# A nanobody against Larkinella rosea thioredoxin

Target sequence: MKYSDSRPHPAPIAKAVLLIFMPPERTARSQRASVRSLANSLQQHLGNQARVLKIDEATQPDVFRSFEITQTPSFVLVRQGVELWRQVGMTDEELLTLLSKRLQTS

Starting nanobody: QVKLEESGGGLVQAGGSLRLSCAASGSTSTILEMGWFRQAPGKEREFVADIQTDDGDTYYADSVKGRFTIYRDNYKNTVYLQMNSLKPEDTAVYYCNALSFISLGYYWGQGTQVTVSS

Backbone model:
Amino acid sequence: MKYSDSRPHPAPIAKAVLLIFMPPERTARSQRASVRSLANSLQQHLGNQARVLKIDEATQPDVFRSFEITQTPSFVLVRQGVELWRQVGMTDEELLTLLSKRLQTS
Amino acid sequence: QVKLEESGGGLVQAGGSLRLSCAASGSTSTILEMGWFRQAPGKEREFVADIQTDDGDTYYADSVKGRFTIYRDNYKNTVYLQMNSLKPEDTAVYYCNALSFISLGYYWGQGTQVTVSS
């Protein structure tokens, strides 16, 4: 990392993004519907703390490749160019609670 | 690299309308979403609206819902913010932003001034 500027900068706006890599329509219809419902609920509860973006491999294969996604659903939380957290697959744990905790400590 | 250029700002009377434009150039295929933030003097930059490039899903700050509309022209890689029923509280520099999946971060425009007189 280069030493390029020692003076304070205006901080960039710290809006987080949750990327949800969706199950494929053709082979995982039921799971895809569940994940879509979860994504809508997460966006509602997260409000301005994070934007929830759904990524579809059929239309956005380069995004899957860039994040090295090999299983769906996958969840990747980023802020200010930094990946804060990721999860492969669904979990029993309340995802909203986990995300809220990560957004507070990051 | 993505470059963003805003236009359409200006002076308008309360109750009036303006349309802001933000043209993206460079590596525009890497953009996942584009949006608008605003900053009034002495305040922090605050979210206004955004739109996802894939499905066109939109999201608005509560303070602008029903008055502002964000939309995209896919042919020109341009996002617009239609601002209606403007209030003096909407006076700010409006910044376009874009999220790129390559940089994992936001690119920002230089801003365009909107001034709403009472």

The target is thioredoxin from Larkinella rosea, possibly a single domain of it. The starting nanobody covers a surface of strands, helices and loops, where the target's hydrophobic Val17, Leu53, Val63 and Phe67 lie among polar residues such as Arg51 and Gln60.

All structures and binding effects described here are computed, and none has been measured. Numbering runs sequentially along each chain, without an antibody scheme. Replacements are always in the nanobody, and each variant is compared with the reference, the best design up to that point.

## CDR1 and CDR2 around the target's Arg51 and Leu53

With L32R, E33D and S103K, predicted affinity falls sharply. In the reference, CDR1's Leu32 lies against the target's Leu53 and Ile55, Glu33 also meets Leu53, and CDR3's Ser103 grazes the target's Gly81. The model cannot place the variant reliably, so its contacts are unknown. A charged arginine may be a poor match for that hydrophobic surface, but the three replacements cannot be separated.

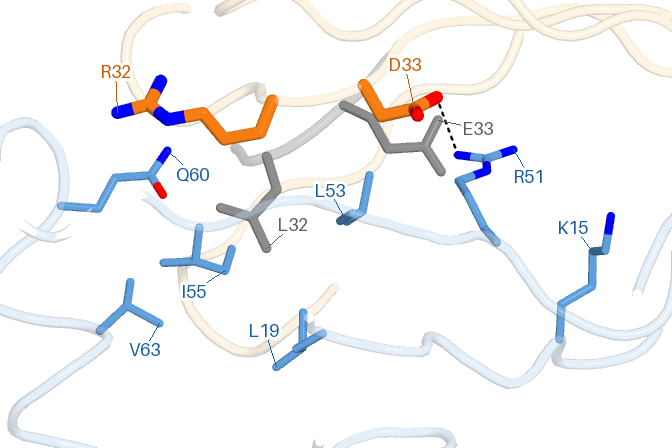
L32R and E33D near the target's Arg51, Leu53 and Ile55, with old side chains in gray, new ones in orange and target residues in blue. Only one of the repeated predictions is pictured each time, with dashes for its possible hydrogen bonds; the text follows the consensus of the predictions, so the two can differ.

Y59N is predicted to be neutral. CDR2's Tyr59 rests against the target's Gln43, Gly47 and Arg51, whereas the smaller asparagine only brushes Gln43 and Arg51. The nanobody's Glu33 gains a salt bridge with Arg51. Either this compensates or the ring contributes little, and the reference keeps its tyrosine.

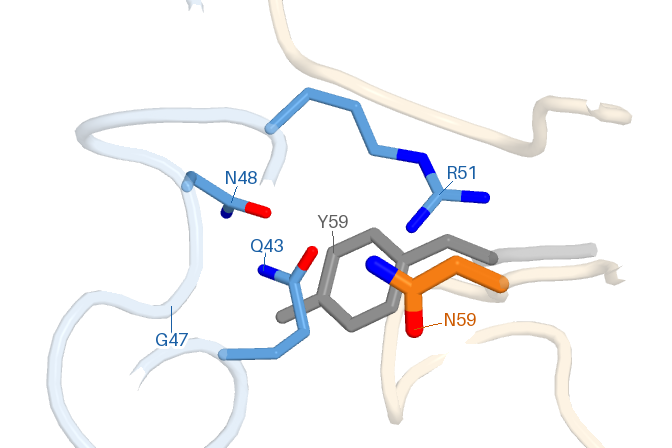
Y59N beside the target's Gln43, Gly47 and Arg51.

Combining D54A, T58A and L99F increases predicted affinity greatly. CDR3's Leu99 contacts only the target's Val17, while phenylalanine also reaches Leu53 and Val78. In CDR2, Ala54 gives up the aspartate's hydrogen bond to the target's Thr59 and most of its contact with Gln60, and Ala58 loses a faint contact with Arg51. That arginine pairs with the nanobody's Glu33 and parts from Tyr59.

Better coverage of the hydrophobic strands by Phe99 is a plausible explanation, though it is not tested alone. All three replacements enter the reference.

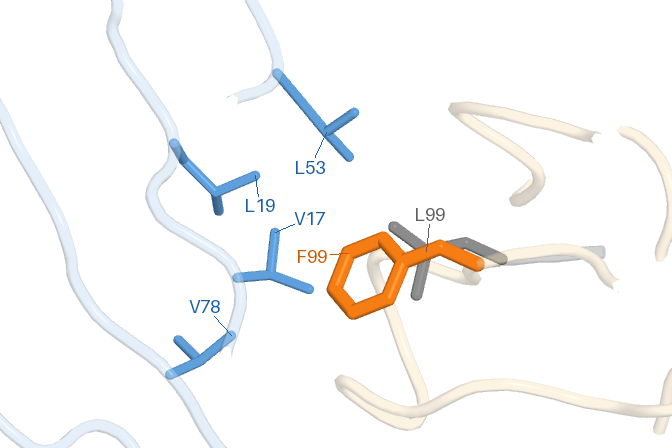
L99F among the target's Val17, Leu19, Leu53 and Val78.

## CDR3 across the strands and helix

A variant carrying L32F, L104H and Y107G is far less likely to bind, by the model. In the reference, Leu32 now meets the target's Val63, and Tyr107 has no consistent partner. CDR3's Leu104 nestles against the target's Phe67, Val78 and Gly81, with a hydrogen bond between its backbone and that of Gly81. No dependable pose emerges for the variant. Histidine may be too polar for this spot, although a bulkier residue 32 or a more flexible glycine at 107 could also be responsible.

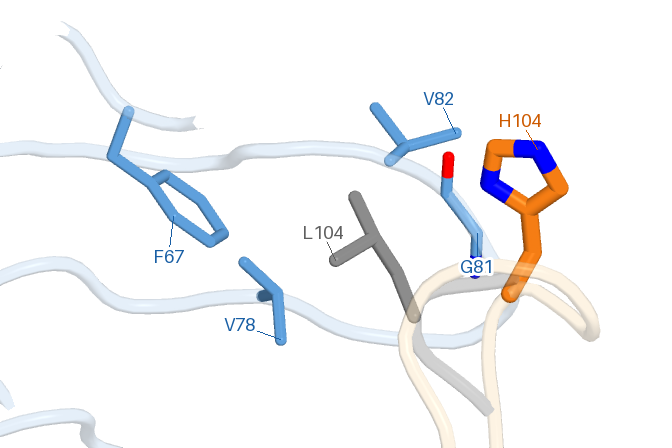
L104H near the target's Phe67, Val78 and Gly81, with the variant laid onto the earlier design's pose.

F99W leaves predicted affinity essentially unchanged. Tryptophan keeps the phenylalanine's contacts with the target's Val17, Leu53 and Val78 and adds Leu19. The framework's Arg45 and Tyr95 reach the target's Pro10, while Glu33 loses its salt bridge. The patch appears to have room for a larger ring without rewarding it, so Phe99 stays.

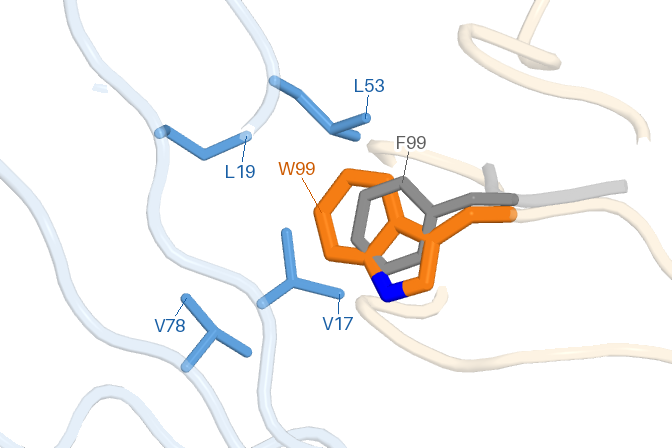
F99W with the target's Val17, Leu19, Leu53 and Val78.

F101Y is predicted to be beneficial. CDR3's Phe101 lies along the target's helix at Asp62, Val63 and Ser66, and tyrosine keeps these contacts and adds Phe67. The framework also gains contacts, Arg45 with the target's Pro10 and Ile13, and Trp108 with Ile13. A ring with a polar tip may suit this partly polar surface, although no new hydrogen bond is evident. Tyr101 is carried forward.

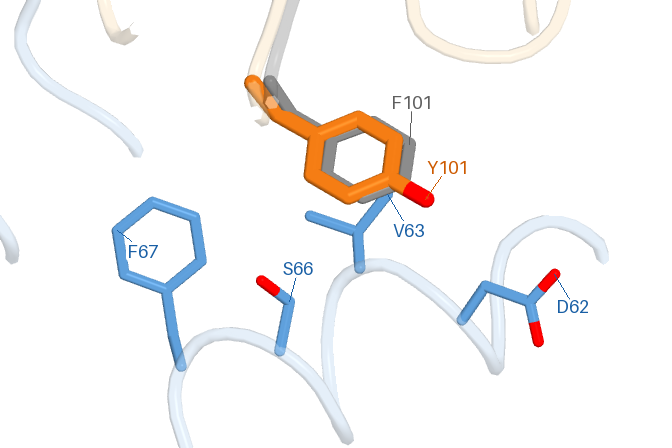
F101Y alongside the target's Asp62, Val63, Ser66 and Phe67.

## The Arg51 strand and neighboring CDR3 contacts

Predicted affinity rises with E33L and T53L. CDR1's Glu33 forms a salt bridge with the target's Arg51 and touches Leu53, whereas leucine makes nonpolar contact with both. The nanobody's residue 53, in CDR2, has no regular partner before or after. Its Leu32 moves from the target's Val63 to Leu53, and the framework loses contacts with Lys15 and Pro10.

Leucine at 33 probably suits the target's Leu53 and the hydrocarbon stem of Arg51 better than a carboxylate does, but an indirect effect of T53L remains possible. Both replacements join the reference.

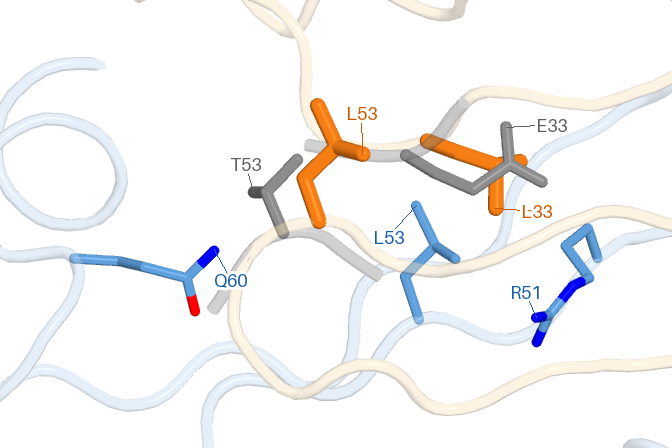
E33L and T53L, shown with the target's Arg51, Leu53 and Gln60.

Together, F99Y, Y101G and Y106K are predicted to be deleterious. The pose shifts, and Tyr99 meets the target's Ile13, Val17 and Leu53 but loses Val78. Gly101 retains only a trace of contact with the helix. Tyr106 covers the target's Ala14, Lys15 and Val17 in the reference, while lysine reaches just Ile13. CDR1 gains contacts, including a backbone hydrogen bond to the target's Gln60, as CDR2 loses others. Removing the rings at 101 and 106 likely weakens CDR3's hold, and the reference stands.

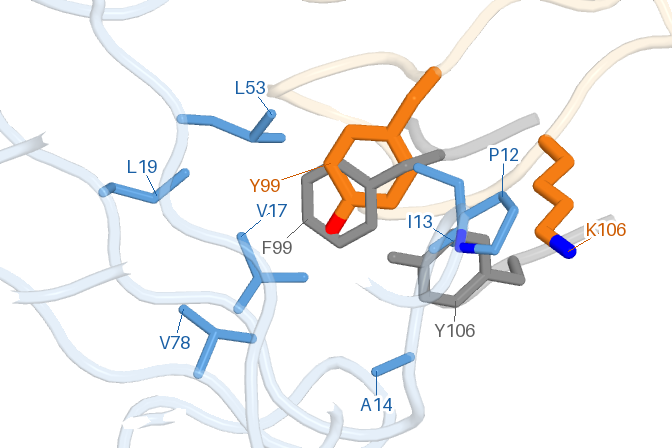
F99Y and Y106K near the target's Ile13, Ala14, Val17, Leu53 and Val78.

S103T is predicted to be harmless, but brings no gain and is not kept. Both serine and threonine merely skim the target's Gly81, so the added methyl has little to engage. The nanobody's Tyr106 acquires a hydrogen bond to the backbone of the target's Lys15, without evident benefit.

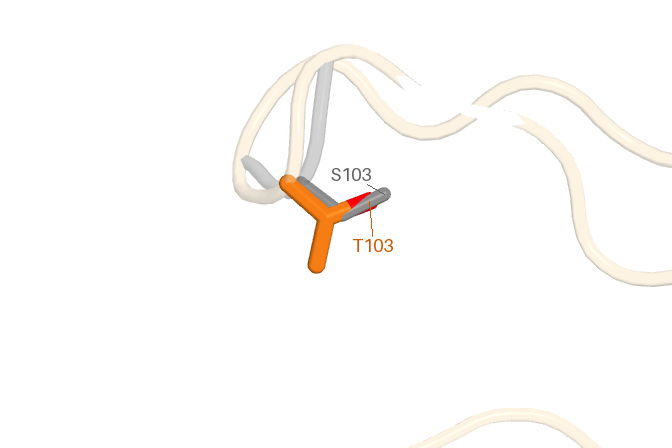
S103T, with no target residue close enough to be drawn.

The replacements Y101W, I102V and Y106V decrease predicted affinity. In a shifted pose, Trp101 still meets the target's Asp62, Val63 and Ser66 but misses Phe67. Val102 loses the isoleucine's light touch on Ser66, and Val106 makes none of the tyrosine's contacts. New contacts elsewhere, including the nanobody's Phe99 with the target's Leu53, seem not to compensate. Valine may be too short at 106, though tryptophan could also fit the helix less well.

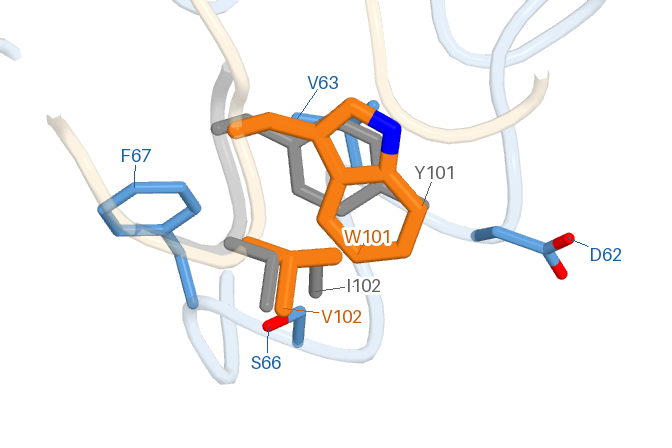
Y101W and I102V beside the target's Asp62, Val63, Ser66 and Phe67.

Pairing L33Y with D57H is predicted to be harmful. Tyr33 meets the same target residues as leucine, Arg51 and Leu53. CDR2's Asp57, however, makes a backbone hydrogen bond to Arg51 and a salt bridge with the target's Lys54, and histidine keeps neither. The nanobody's Tyr106 also leaves the target's Val17. Losing the aspartate's interactions is a likely cause, though the bulk of Tyr33 may contribute.

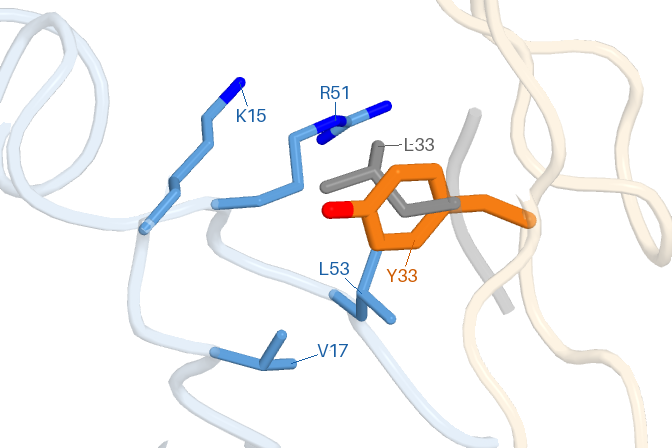
L33Y with the target's Lys15, Val17, Arg51 and Leu53.

## The Val17 and Val78 patch and its margins

Predicted affinity falls steeply with F99R and G105T. Arginine abandons the phenylalanine's contacts with the target's Val17 and Val78 and hydrogen bonds to the backbone of Lys15. Thr105 loses the glycine's slight contact with the target's Gly81. As the pose shifts, the nanobody's Tyr101 leaves Phe67 and Leu104 loses its contact and backbone bond with Gly81, while Tyr59 gains a bond to the target's Gly47 backbone. A charge probably fits this nonpolar patch badly, and replacing glycine may also distort CDR3.

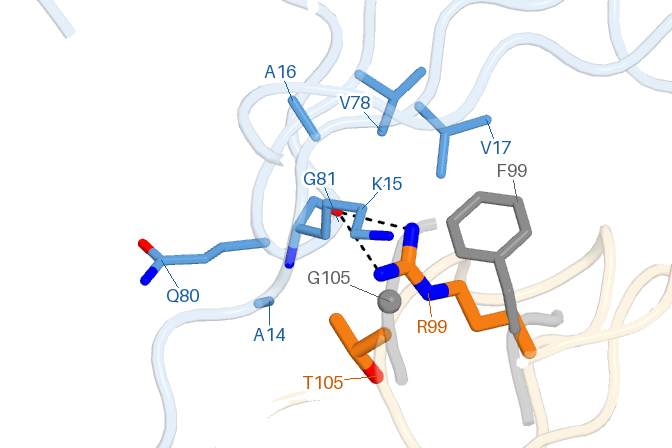
F99R and G105T near the target's Lys15, Val17, Val78 and Gly81.

The set T30S, M34R and A58T is predicted to be neutral. CDR1 positions 30 and 34 have no persistent target contact in either form, and CDR2 position 58 only grazes the target's Arg51. Their peripheral location may explain the tolerance, and the reference is retained.

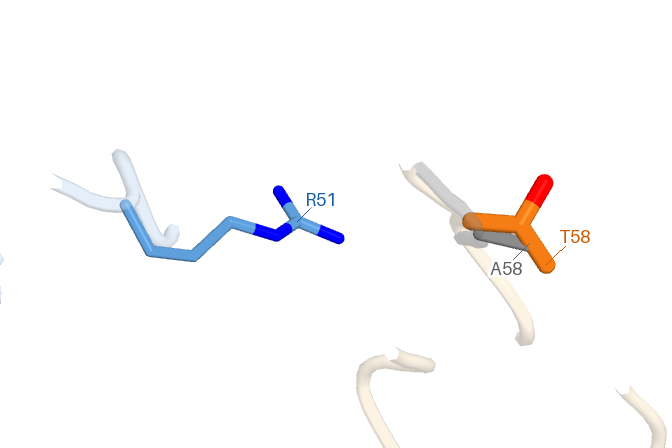
A58T next to the target's Arg51.

With A54L, F99Y and S103Y, the nanobody is less likely to bind, by the model. Leu54 contacts the target's Gln60 as alanine now does, and Tyr103 gets no more from Gly81 than serine. Tyr99 keeps the target's Val17 but again loses Val78, while Tyr106 gains a hydrogen bond to the Lys15 backbone. A hydroxyl at 99 may be unwelcome on this patch, although both variants containing it carry other replacements.

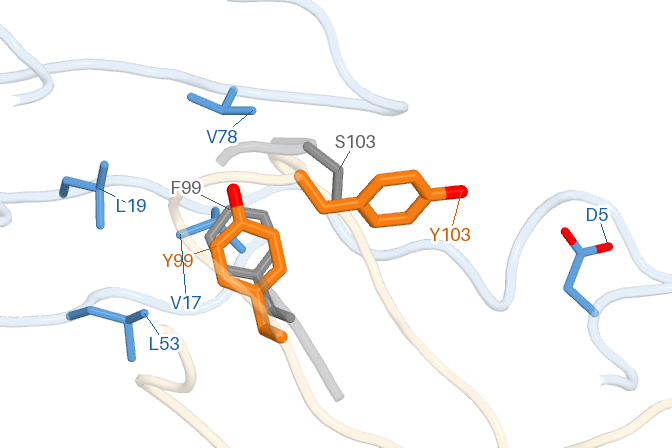
F99Y and S103Y, shown with the target's Val17, Leu19, Leu53 and Val78.

L104P decreases predicted affinity. Proline only brushes the target's Gln80 and Gly81, losing the leucine's fit against Phe67 and Val78 and its backbone hydrogen bond. Elsewhere, CDR2 gains contacts with the target's Lys15 and Gly47 but loses one with Gln60, and Tyr106 leaves Val17. Proline is compact, restricts the backbone and has no amide hydrogen to donate, which could account for the loss.

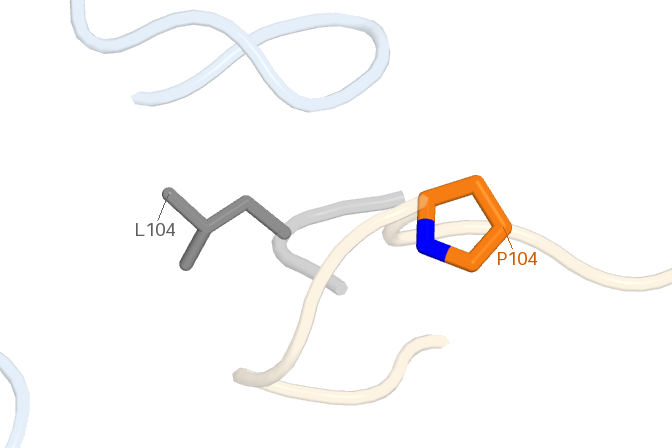
L104P, with the old nanobody laid onto the new pose and no target residue close enough to be drawn.

For T30S, A58T and S100T, predicted affinity holds level and the reference stays. Positions 30 and 100 remain clear of the target, and 58 still just skims its Arg51. The nanobody's Tyr101 loses contact with the target's Phe67 at no apparent cost, so that contact may not by itself explain the benefit of F101Y.

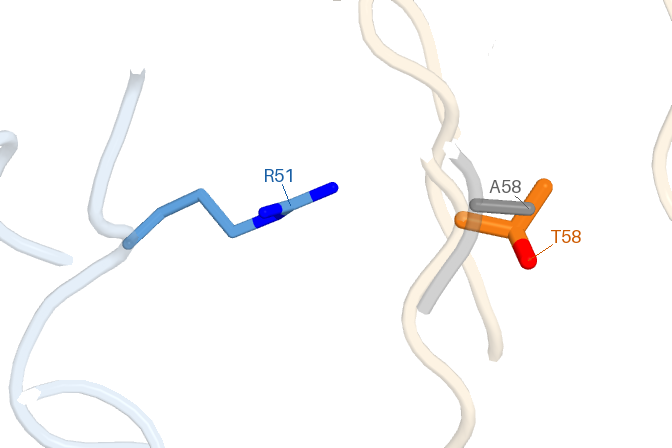
A58T near the target's Arg51.

## The resulting interface

The best design overall carries E33L, T53L, D54A, T58A, L99F and F101Y. Its predicted affinity is far higher than that of the starting nanobody, and its interface is modelled with confidence.

Final nanobody: QVKLEESGGGLVQAGGSLRLSCAASGSTSTILLMGWFRQAPGKEREFVADIQLADGDAYYADSVKGRFTIYRDNYKNTVYLQMNSLKPEDTAVYYCNAFSYISLGYYWGQGTQVTVSS

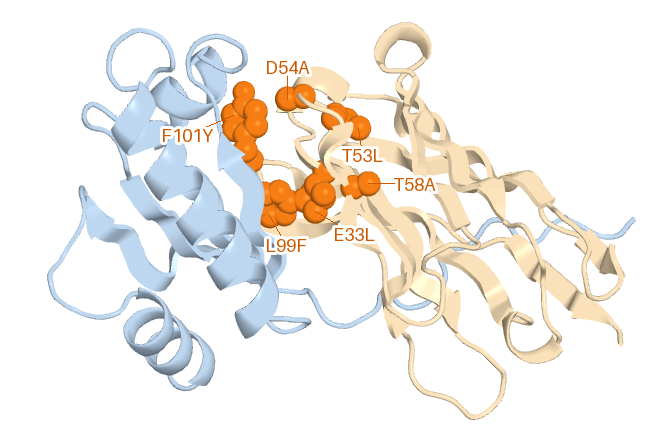
The final complex, with the target in pale blue, the nanobody in pale orange and side chains that differ from the start as orange spheres.

The predictions favor a largely hydrophobic CDR3, with phenylalanine or tryptophan at 99 over the target's Val17 and Val78, and tyrosine at 101 along the Asp62 to Phe67 helix. They favor Leu104 against the target's Phe67 and Val78, with its backbone bonded to Gly81, and Tyr106 over Ala14, Lys15 and Val17. In CDR1 and CDR2, they favor leucines at 32 and 33 against the target's Leu53, alongside Asp50 and Asp57, which pair with its Arg51 and Lys54.

The nanobody's positions 30, 34, 58, 59, 100 and 103 tolerate at least some replacements. The predictions argue most directly against proline at 104. From combined variants, they also discourage arginine at 32 or 99, tyrosine at 99, histidine at 104, and giving up Asp57 or the rings at 101 and 106.